Scientist: This site on a Fur family transcriptional regulator from Peptoniphilus mixes positively charged arginines with an exposed tyrosine and a few acidic residues. How does a helical minibinder satisfy those charges while finding enough nonpolar surface to rest on?

The target sequence is MEELLIEHGLRSTKARMEVLDILKSSSVPLSADELILKINREVVSGSSVYRILSELERAGLLKKTLRQNGLRYYTIYDSHEHYIVCSNCGKIVPIAHCPISPYEDGIAQNTGFKVTGHTLELQGICPDCQG

The starting binder is PSVAELERTVDRLEPEFARIYNDAIARIDGSDDAAEIYRIANDADDEADGYLFAHFQGVIENGSPEAFALFERLVEFQVDLTFALDRQVNRQLA

Predicted complex (target, then binder):
């Protein structure tokens, strides 16, 4: 985590590393409220979570998504974790395996590009909302 | 407090935050001394923290997404300072 901060132009601090560690260990995106509940308050104050999230997002370390409940949710940008989101109720389910990675070498070969990443989030209707 | 009360507080505090942080950023950008750069940043954060602490308690009491969005408007000034600080310090350590 420390190297990731430095590579993106930020000094390594215990507070920044605490937030990144929680996001890395989470199986789903987290809102700031959920992060405040999980942080070690001896390392990070609740009010500082918002500053840290904005710093990390602006540095390119996090992705943020505005959900229909009005809250912003955060994941590590290069975590290679993908999710499907219910467009009706907002339920978030992780996708166990990246569906894009098996095809990246072929795409790189065919285009001549070095593939450095991708983004993917699926939307659908969860079983509960299907009726 | 209501979202309307929180919005009035942010409207009042935003010019103060702009003054605090824009002045600090200008001074950091004009300094070649890392110790001075850290002092400028710490002084700006110290001046702002008194306002933020009381306001954040009201944000927590309200708890709505709107209250947190209003708080984030002030936070963006602090983030501007962070990038100015880290940019200038990194230049001098390179």
């Amino acid at each position: 985590m420390e190297e990731l901060l430095i590579e993106h132009g930020l000094r390594s601090t215990k507070a920044r590393m605490e937030v990144l560690d929680i996001l890395k260990s989470s199986s789903v995106p987290l809102s700031a409220d959920e992060l405040i509940l999980k942080i070690n308050r001896e390392v990070v104050s609740g009010s500082s979570v918002y500053r840290i999230l904005s710093e990390l997002e602006r540095a390119g370390l996090l992705k943020k998504t505005l959900r229909q409940n009005g809250l912003r949710y955060y994941t590590i940008y290069d975590s290679h974790e993908h999710y499907i989101v219910c467009s009706n109720c907002g339920k978030i389910v992780p996708i166990a395996h990246c569906p894009i990675s098996p095809y990246e070498d072929g795409i790189a070969q065919n285009t001549g590009f070095k593939v450095t990443g991708h983004t993917l989030e699926l939307q659908g209707i969860c079983p509960d909302c299907q009726g | 407090p209501s979202v309307a009360e929180l919005e009035r507080t942010v409207d009042r505090l935003e010019p103060e935050f702009a003054r605090i942080y824009n002045d600090a950023i200008a001074r950091i950008d004009g300094s070649d001394d890392a110790a001075e750069i850290y002092r400028i940043a710490n002084d700006a954060d110290d001046e702002a923290d008194g306002y933020l602490f009381a306001h954040f308690q009201g944000v927590i009491e309200n708890g709505s997404p709107e209250a947190f969005a209003l708080f984030e408007r002030l936070v963006e000034f602090q983030v501007d300072l962070t990038f100015a600080l880290d940019r200038q310090v990194n230049r001098q350590l390179a």

Colleague: We can compare each round of replacements with the reference, the best design so far. All structures and binding effects here are computational predictions, not laboratory measurements.

Scientist: What does D43G do in the binder's second helix?

Colleague: It is predicted to be tolerated. Neither Asp43 nor glycine holds a steady target contact, although binder Tyr38 now leans on target Arg11. The reference stays.

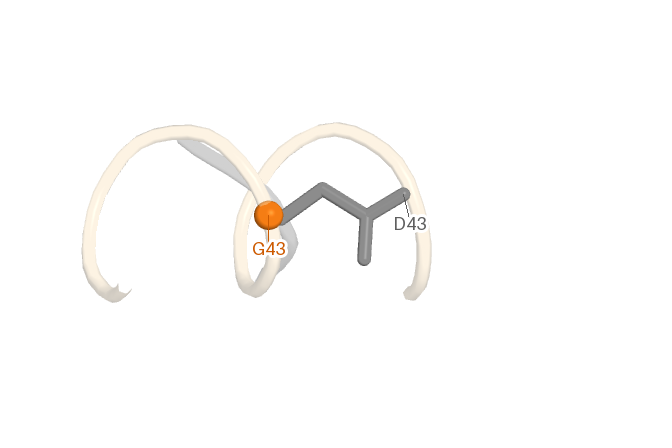
Binder replacement D43G has no target residue near enough to draw; close-ups show old side chains gray, new ones orange and target residues blue. Each close-up shows one of several predicted models, with close polar atoms joined by dashes; the text follows the consensus of the predictions, so the two can differ.

Scientist: And A41G/T82V/D86E, spanning the second and third helices?

Colleague: Predicted binding is weaker. Ala41 has no steady contact, but Thr82 hydrogen-bonds to target Arg51 and Glu55, and Asp86 forms salt bridges with target Arg11 and Arg16. Valine lacks threonine's hydroxyl, a possible cause, though the variant's placement is uncertain.

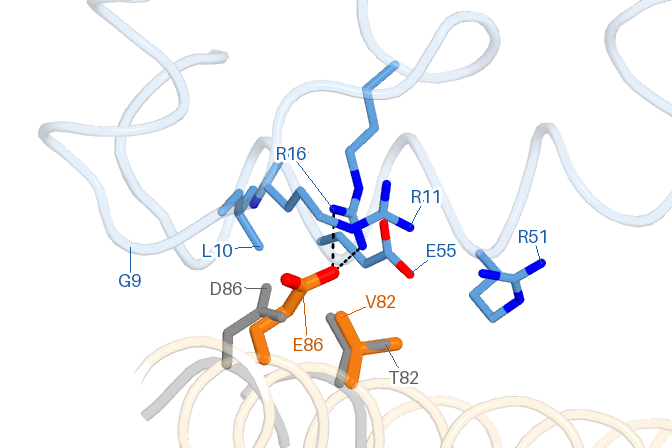
T82V and D86E beside target Arg11, Arg16, Arg51 and Glu55.

Scientist: What about V79A, in the third helix?

Colleague: That is predicted to be damaging. Val79 nestles against target Ser54, Glu55 and Arg58. Alanine yields no reliable pose, perhaps because it leaves that space underfilled.

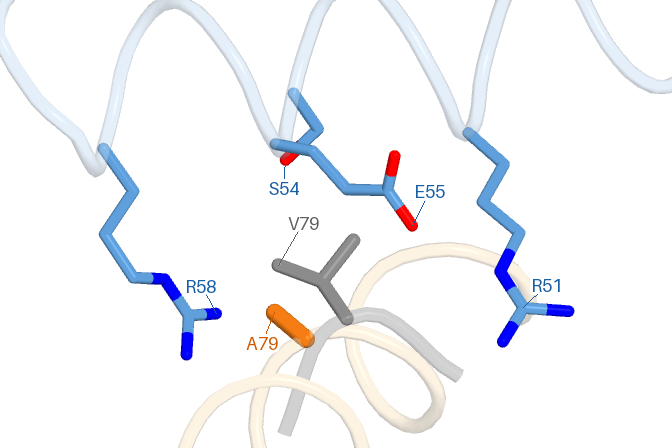
V79A overlaid on the earlier pose, with target Ser54, Glu55 and Arg58.

Scientist: Next door, Q78E?

Colleague: It is inferior by the score. Gln78 lies against target Arg51, so an acid might seem suitable, but no convincing arrangement emerges. Burying a charge may cost more than pairing it returns.

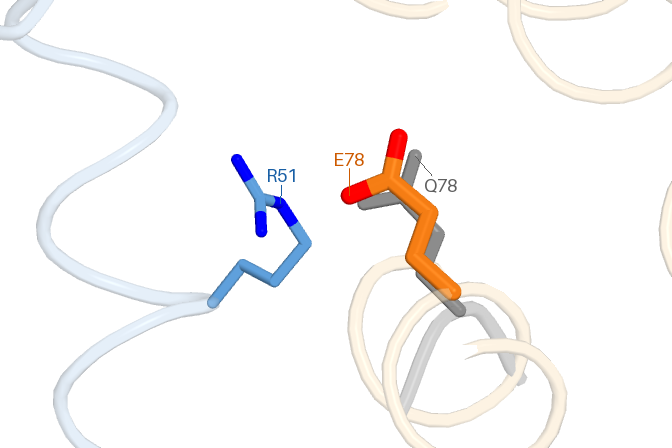
Q78E beside target Arg51.

Scientist: How does F83L fare, further along that helix?

Colleague: It is predicted to be harmful. Phe83 covers target Leu10, Glu55, Arg58 and Ala59. Leucine's contacts are unresolved, but it plausibly covers less than the flat ring.

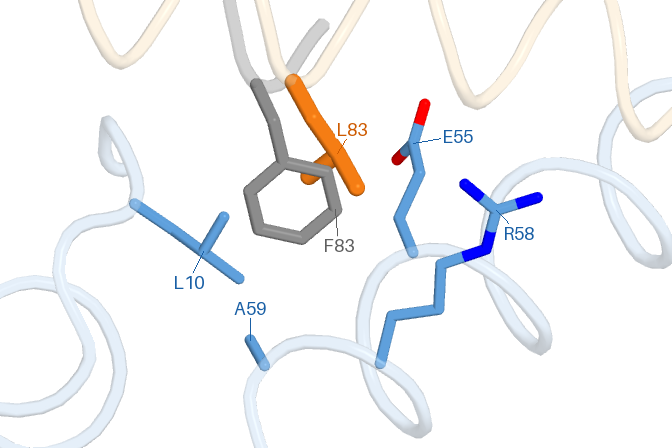
F83L with target Leu10, Glu55, Arg58 and Ala59.

Scientist: And T82H/L85R/D86L, all nearby?

Colleague: Predicted binding weakens, with no dependable pose. The hydroxyl of Thr82 and the charge of Asp86 both go, and arginine replaces a leucine that grazes target Arg11, risking repulsion. Any could be responsible.

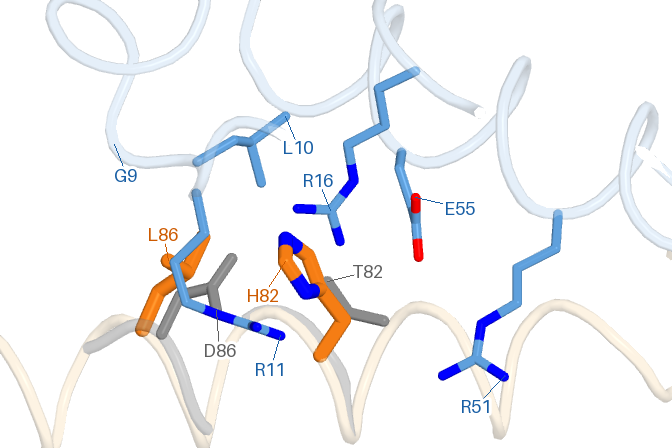
T82H and D86L overlaid on the earlier pose, with target Arg11, Arg16, Arg51 and Glu55.

Scientist: What happens with F68M/T82V/D86E?

Colleague: The combination is predicted to be damaging. Phe68, early in the third helix, rests on target Asp33 and Tyr50. Methionine gives up that ring while valine again removes the hydroxyl at 82, and the uncertain placement cannot separate these effects.

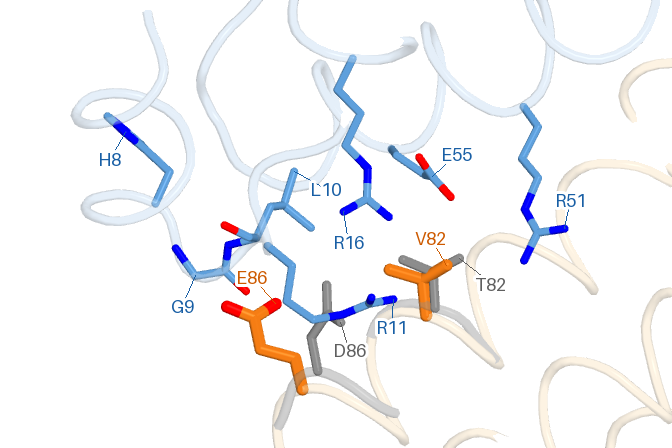
T82V and D86E overlaid on the earlier pose, near target Arg11, Arg16, Arg51 and Glu55.

Scientist: And F68N/E76R/N90Q, spread along that helix?

Colleague: This round is inferior by the score, and its pose is doubtful. Besides losing the ring at 68, it reverses the charge of Glu76, which hydrogen-bonds to target Ser54 and pairs with target Arg58. Repulsion is plausible. Asn90 only brushes target Gly9.

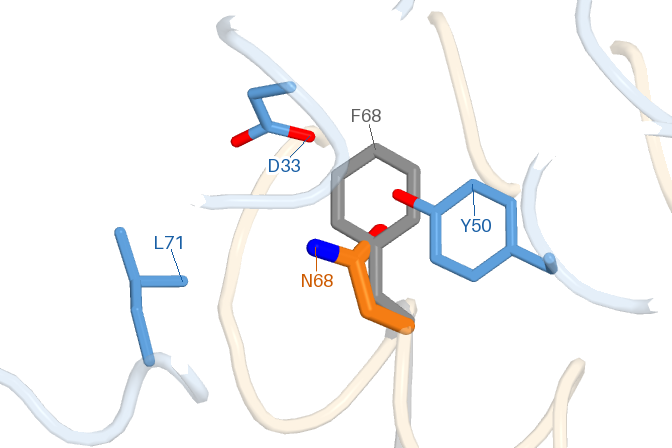
F68N overlaid on the earlier pose, with target Asp33, Tyr50 and Leu71.

Scientist: How about E72D/V75F/F83M, on the same helix?

Colleague: Binding is predicted to be weaker. Binder Glu72 touches target Tyr50 and pairs with target Arg72, while binder Val75 sits against target Tyr50 and Arg51. Shortening one, enlarging the other and removing the ring at 83 could each matter; the new contacts are unclear.

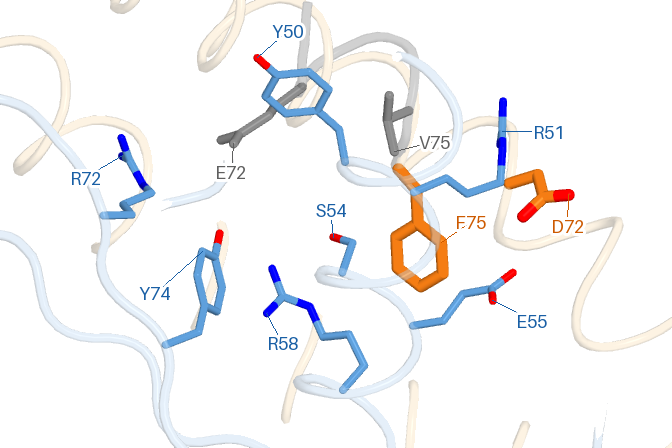
E72D and V75F near target Tyr50, Arg51 and Arg72.

Scientist: Near the binder's end, N90H?

Colleague: It is predicted to be harmless, with no clear gain, so the reference stands. Histidine gives up a glancing contact with target Gly9, and binder Tyr38 again meets target Arg11.

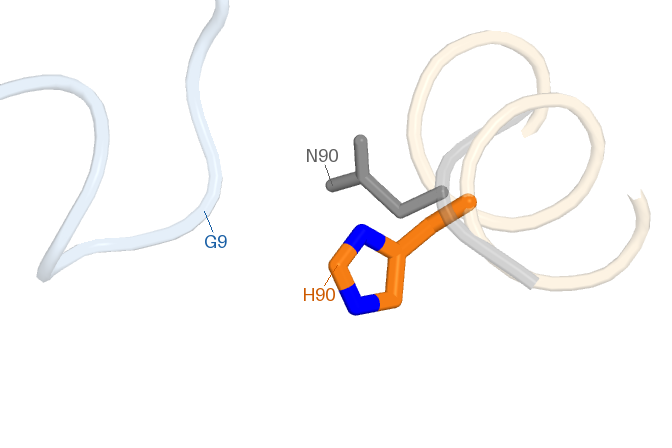
N90H near target Gly9.

Scientist: What does V75F do alone?

Colleague: It is predicted to be harmful. Valine fits against target Tyr50 and Arg51, whereas phenylalanine leaves the binder without a credible placement. The ring is probably too bulky here.

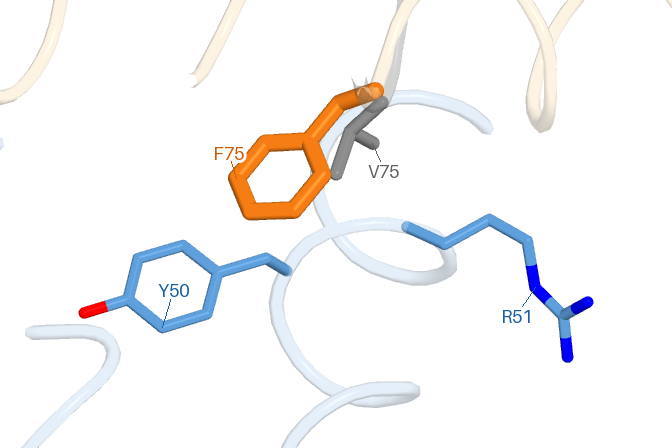
V75F beside target Tyr50 and Arg51.

Scientist: And Y38L/T82V/D86E?

Colleague: Predicted binding is weaker, and the pose is unreliable. Tyr38, in the second helix, only skims target Arg11. Every variant carrying T82V/D86E has fallen behind, which casts suspicion on that pair without isolating either member.

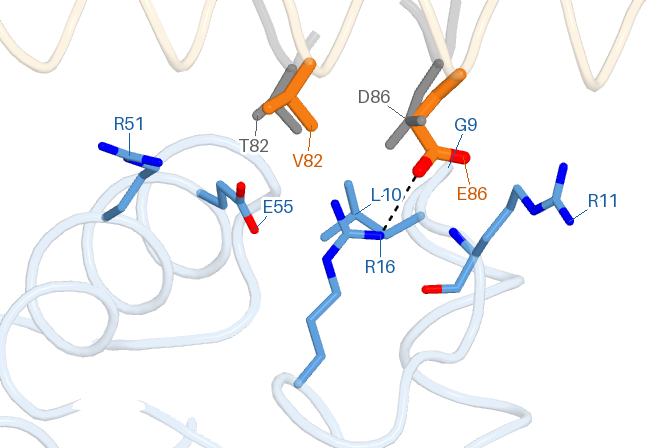
T82V and D86E with target Arg11, Arg16, Arg51 and Glu55.

Scientist: What about E76M by itself?

Colleague: The replacement is predicted to be damaging. Methionine cannot reproduce glutamate's polar bonds to target Ser54 and Arg58, which may explain why no trustworthy pose appears.

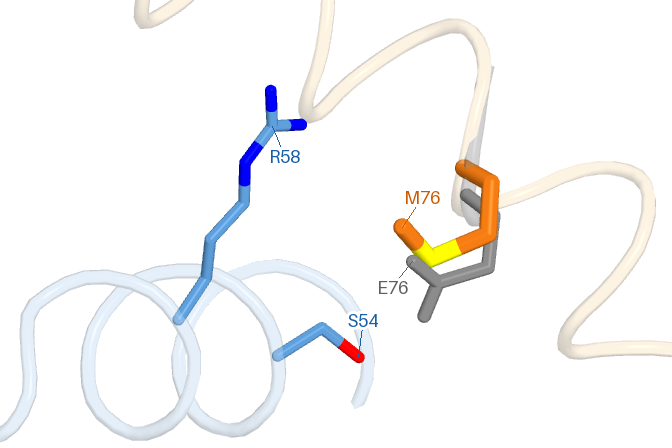
E76M beside target Ser54 and Arg58.

Scientist: And F71V/V75F/Q78M, mid-helix?

Colleague: By the score it is inferior. Phe71 lies on target Tyr50 and Gln78 on target Arg51. The new arrangement is uncertain, and since V75F is unfavorable alone, we learn little about its companions.

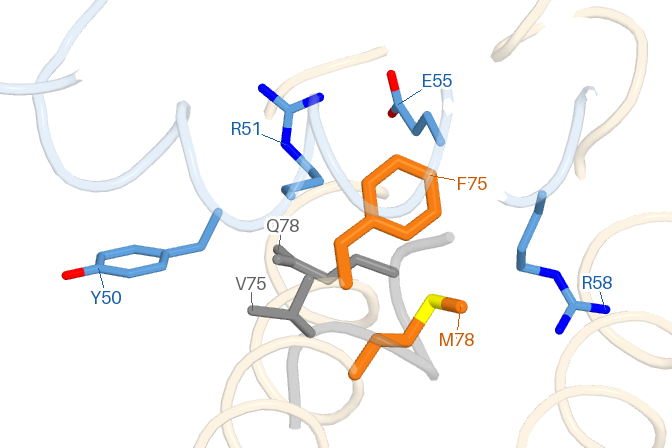
V75F and Q78M near target Tyr50 and Arg51.

Scientist: How does N42D/I60V/D86E compare?

Colleague: It is predicted to be advantageous and becomes the reference. Second-helix positions 42 and 60 have no steady target contact before or after. Glu86 still lies against target Arg11 but lacks aspartate's salt bridges, while binder Tyr38 settles onto that arginine. These contacts do not readily explain the gain. D86E is acceptable in this company, though, shifting the earlier suspicion toward T82V.

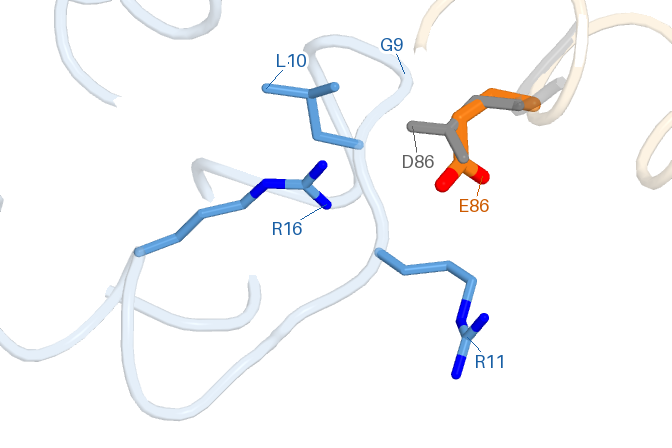
D86E beside target Arg11 and Arg16.

Scientist: From there, F71E/D80E/E86L in the third helix?

Colleague: Predicted binding is much weaker, with no believable pose. A charge replaces the ring touching target Tyr50, the acid paired with target Arg58 lengthens, and the acid beside target Arg11 becomes nonpolar. Their separate costs are unknown.

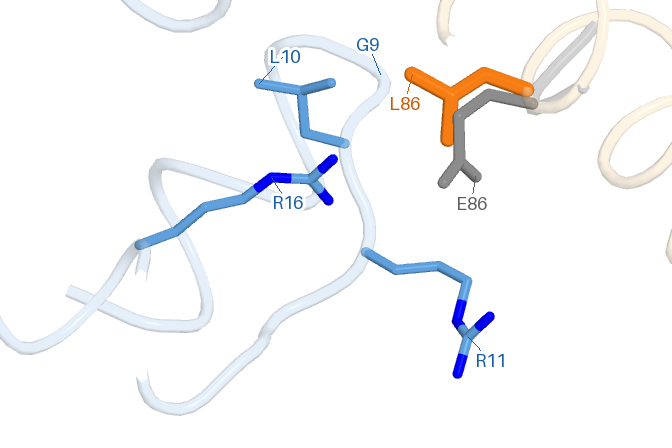
E86L overlaid on the earlier pose, with target Arg11 and Arg16.

Scientist: What about D45Y, in the second helix?

Colleague: Predicted binding is stronger, making this the reference. Asp45 forms a salt bridge with target Arg51; tyrosine instead lies against that arginine and hydrogen-bonds to target Arg16. The binder shifts, so its Asp49 takes over pairing with Arg51, its Asp42 pairs with target Arg11, and its Val60 reaches target Tyr50. Binder Phe56 leaves target Gly46, Ser47 and Tyr50. The gain may come from adding a ring while neighboring acids handle the charges.

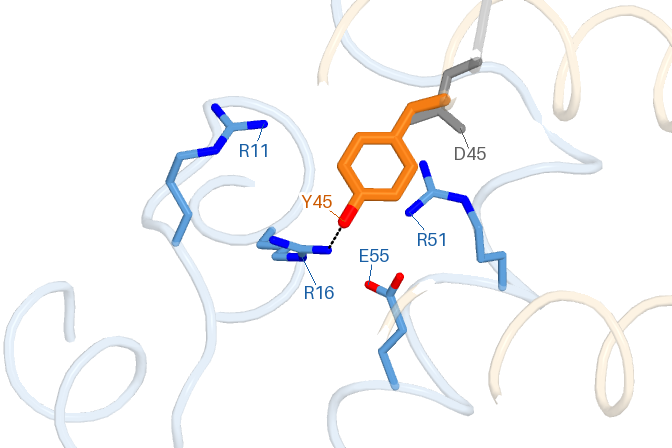
D45Y with the old binder overlaid on the new pose, near target Arg11, Arg16 and Arg51.

Scientist: And Q88M, late in the third helix?

Colleague: It is predicted to be helpful and is carried forward. Neither side chain steadily touches the target, so any effect is presumably indirect. Binder Asp49 gains packing against target Ser47 and Arg51, and binder Phe53 meets target Gly46. Meanwhile binder Phe68 leaves target Tyr50, and binder Val75 and Val79 leave target Arg51.

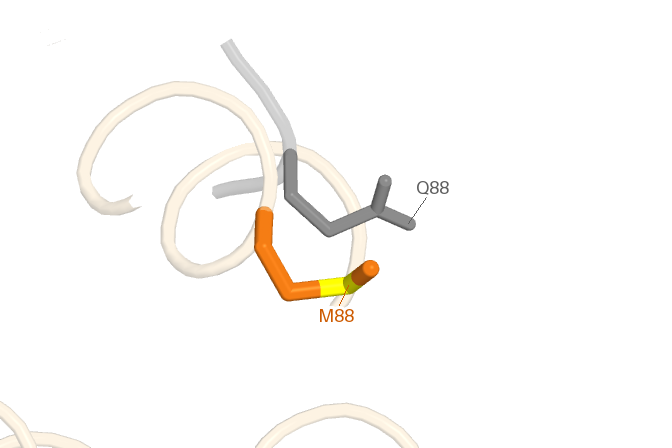
Q88M, with no target residue near enough to draw.

Scientist: What does Y38Q/F68H/E76Q do?

Colleague: It is predicted to be tolerated, about level with the reference, which stays. Gln38 merely grazes target Arg11, where tyrosine rests, though binder Val89 now reaches it. His68 keeps phenylalanine's contact with target Arg72 and adds a hydrogen bond. Gln76 retains a backbone hydrogen bond to target Arg58 and adds another bond to it. Gains and losses may cancel.

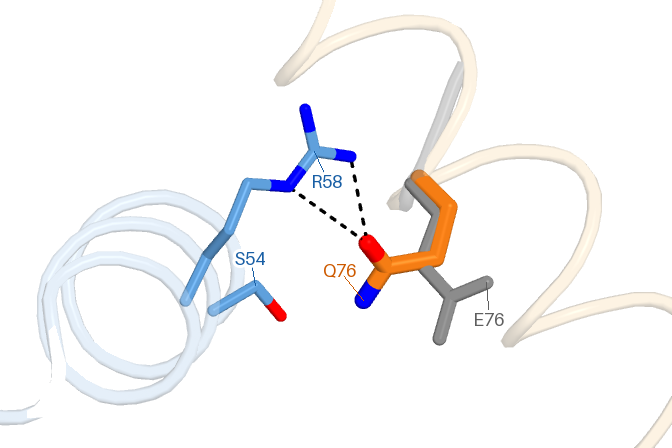
E76Q near target Ser54 and Arg58.

Scientist: Which design is best overall?

Colleague: The one carrying N42D/D45Y/I60V/D86E/Q88M. Its predicted binding is much stronger than the start's, and its interface is modelled confidently.

Its sequence is PSVAELERTVDRLEPEFARIYNDAIARIDGSDDAAEIYRIADDAYDEADGYLFAHFQGVVENGSPEAFALFERLVEFQVDLTFALERMVNRQLA

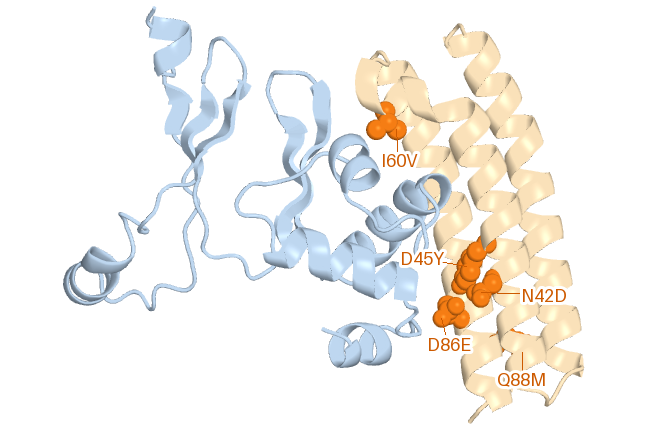
The final complex, with target pale blue, binder pale orange and side chains differing from the start as orange spheres.

Scientist: So what does this target want from a binder?

Colleague: The predictions favor acids facing its arginines: binder Asp49 with target Arg51, Asp80 with target Arg58, and Glu86, which in the final model pairs with target Arg11 and Arg16. Binder Glu72 pairs with target Lys64, and binder Tyr45 offers a ring to Arg51 and a hydrogen bond to Arg16.

They also favor closely fitted packing: compact valines at binder positions 75 and 79 against the target helix bearing Ser54, and Phe83 over target Leu10, Glu55 and Arg58. Binder Leu52, Phe53, Val60 and Phe71 surround target Tyr50. Binder positions 76 and 78 appear to suit polar side chains, and 82 probably needs its hydroxyl for target Glu55.

The replacements to avoid, mostly judged in the starting pose, are a bulky ring at 75, smaller side chains at 79 or 83, methionine at 76 and glutamate at 78. Even beside an arginine, the predictions do not reward every added acid.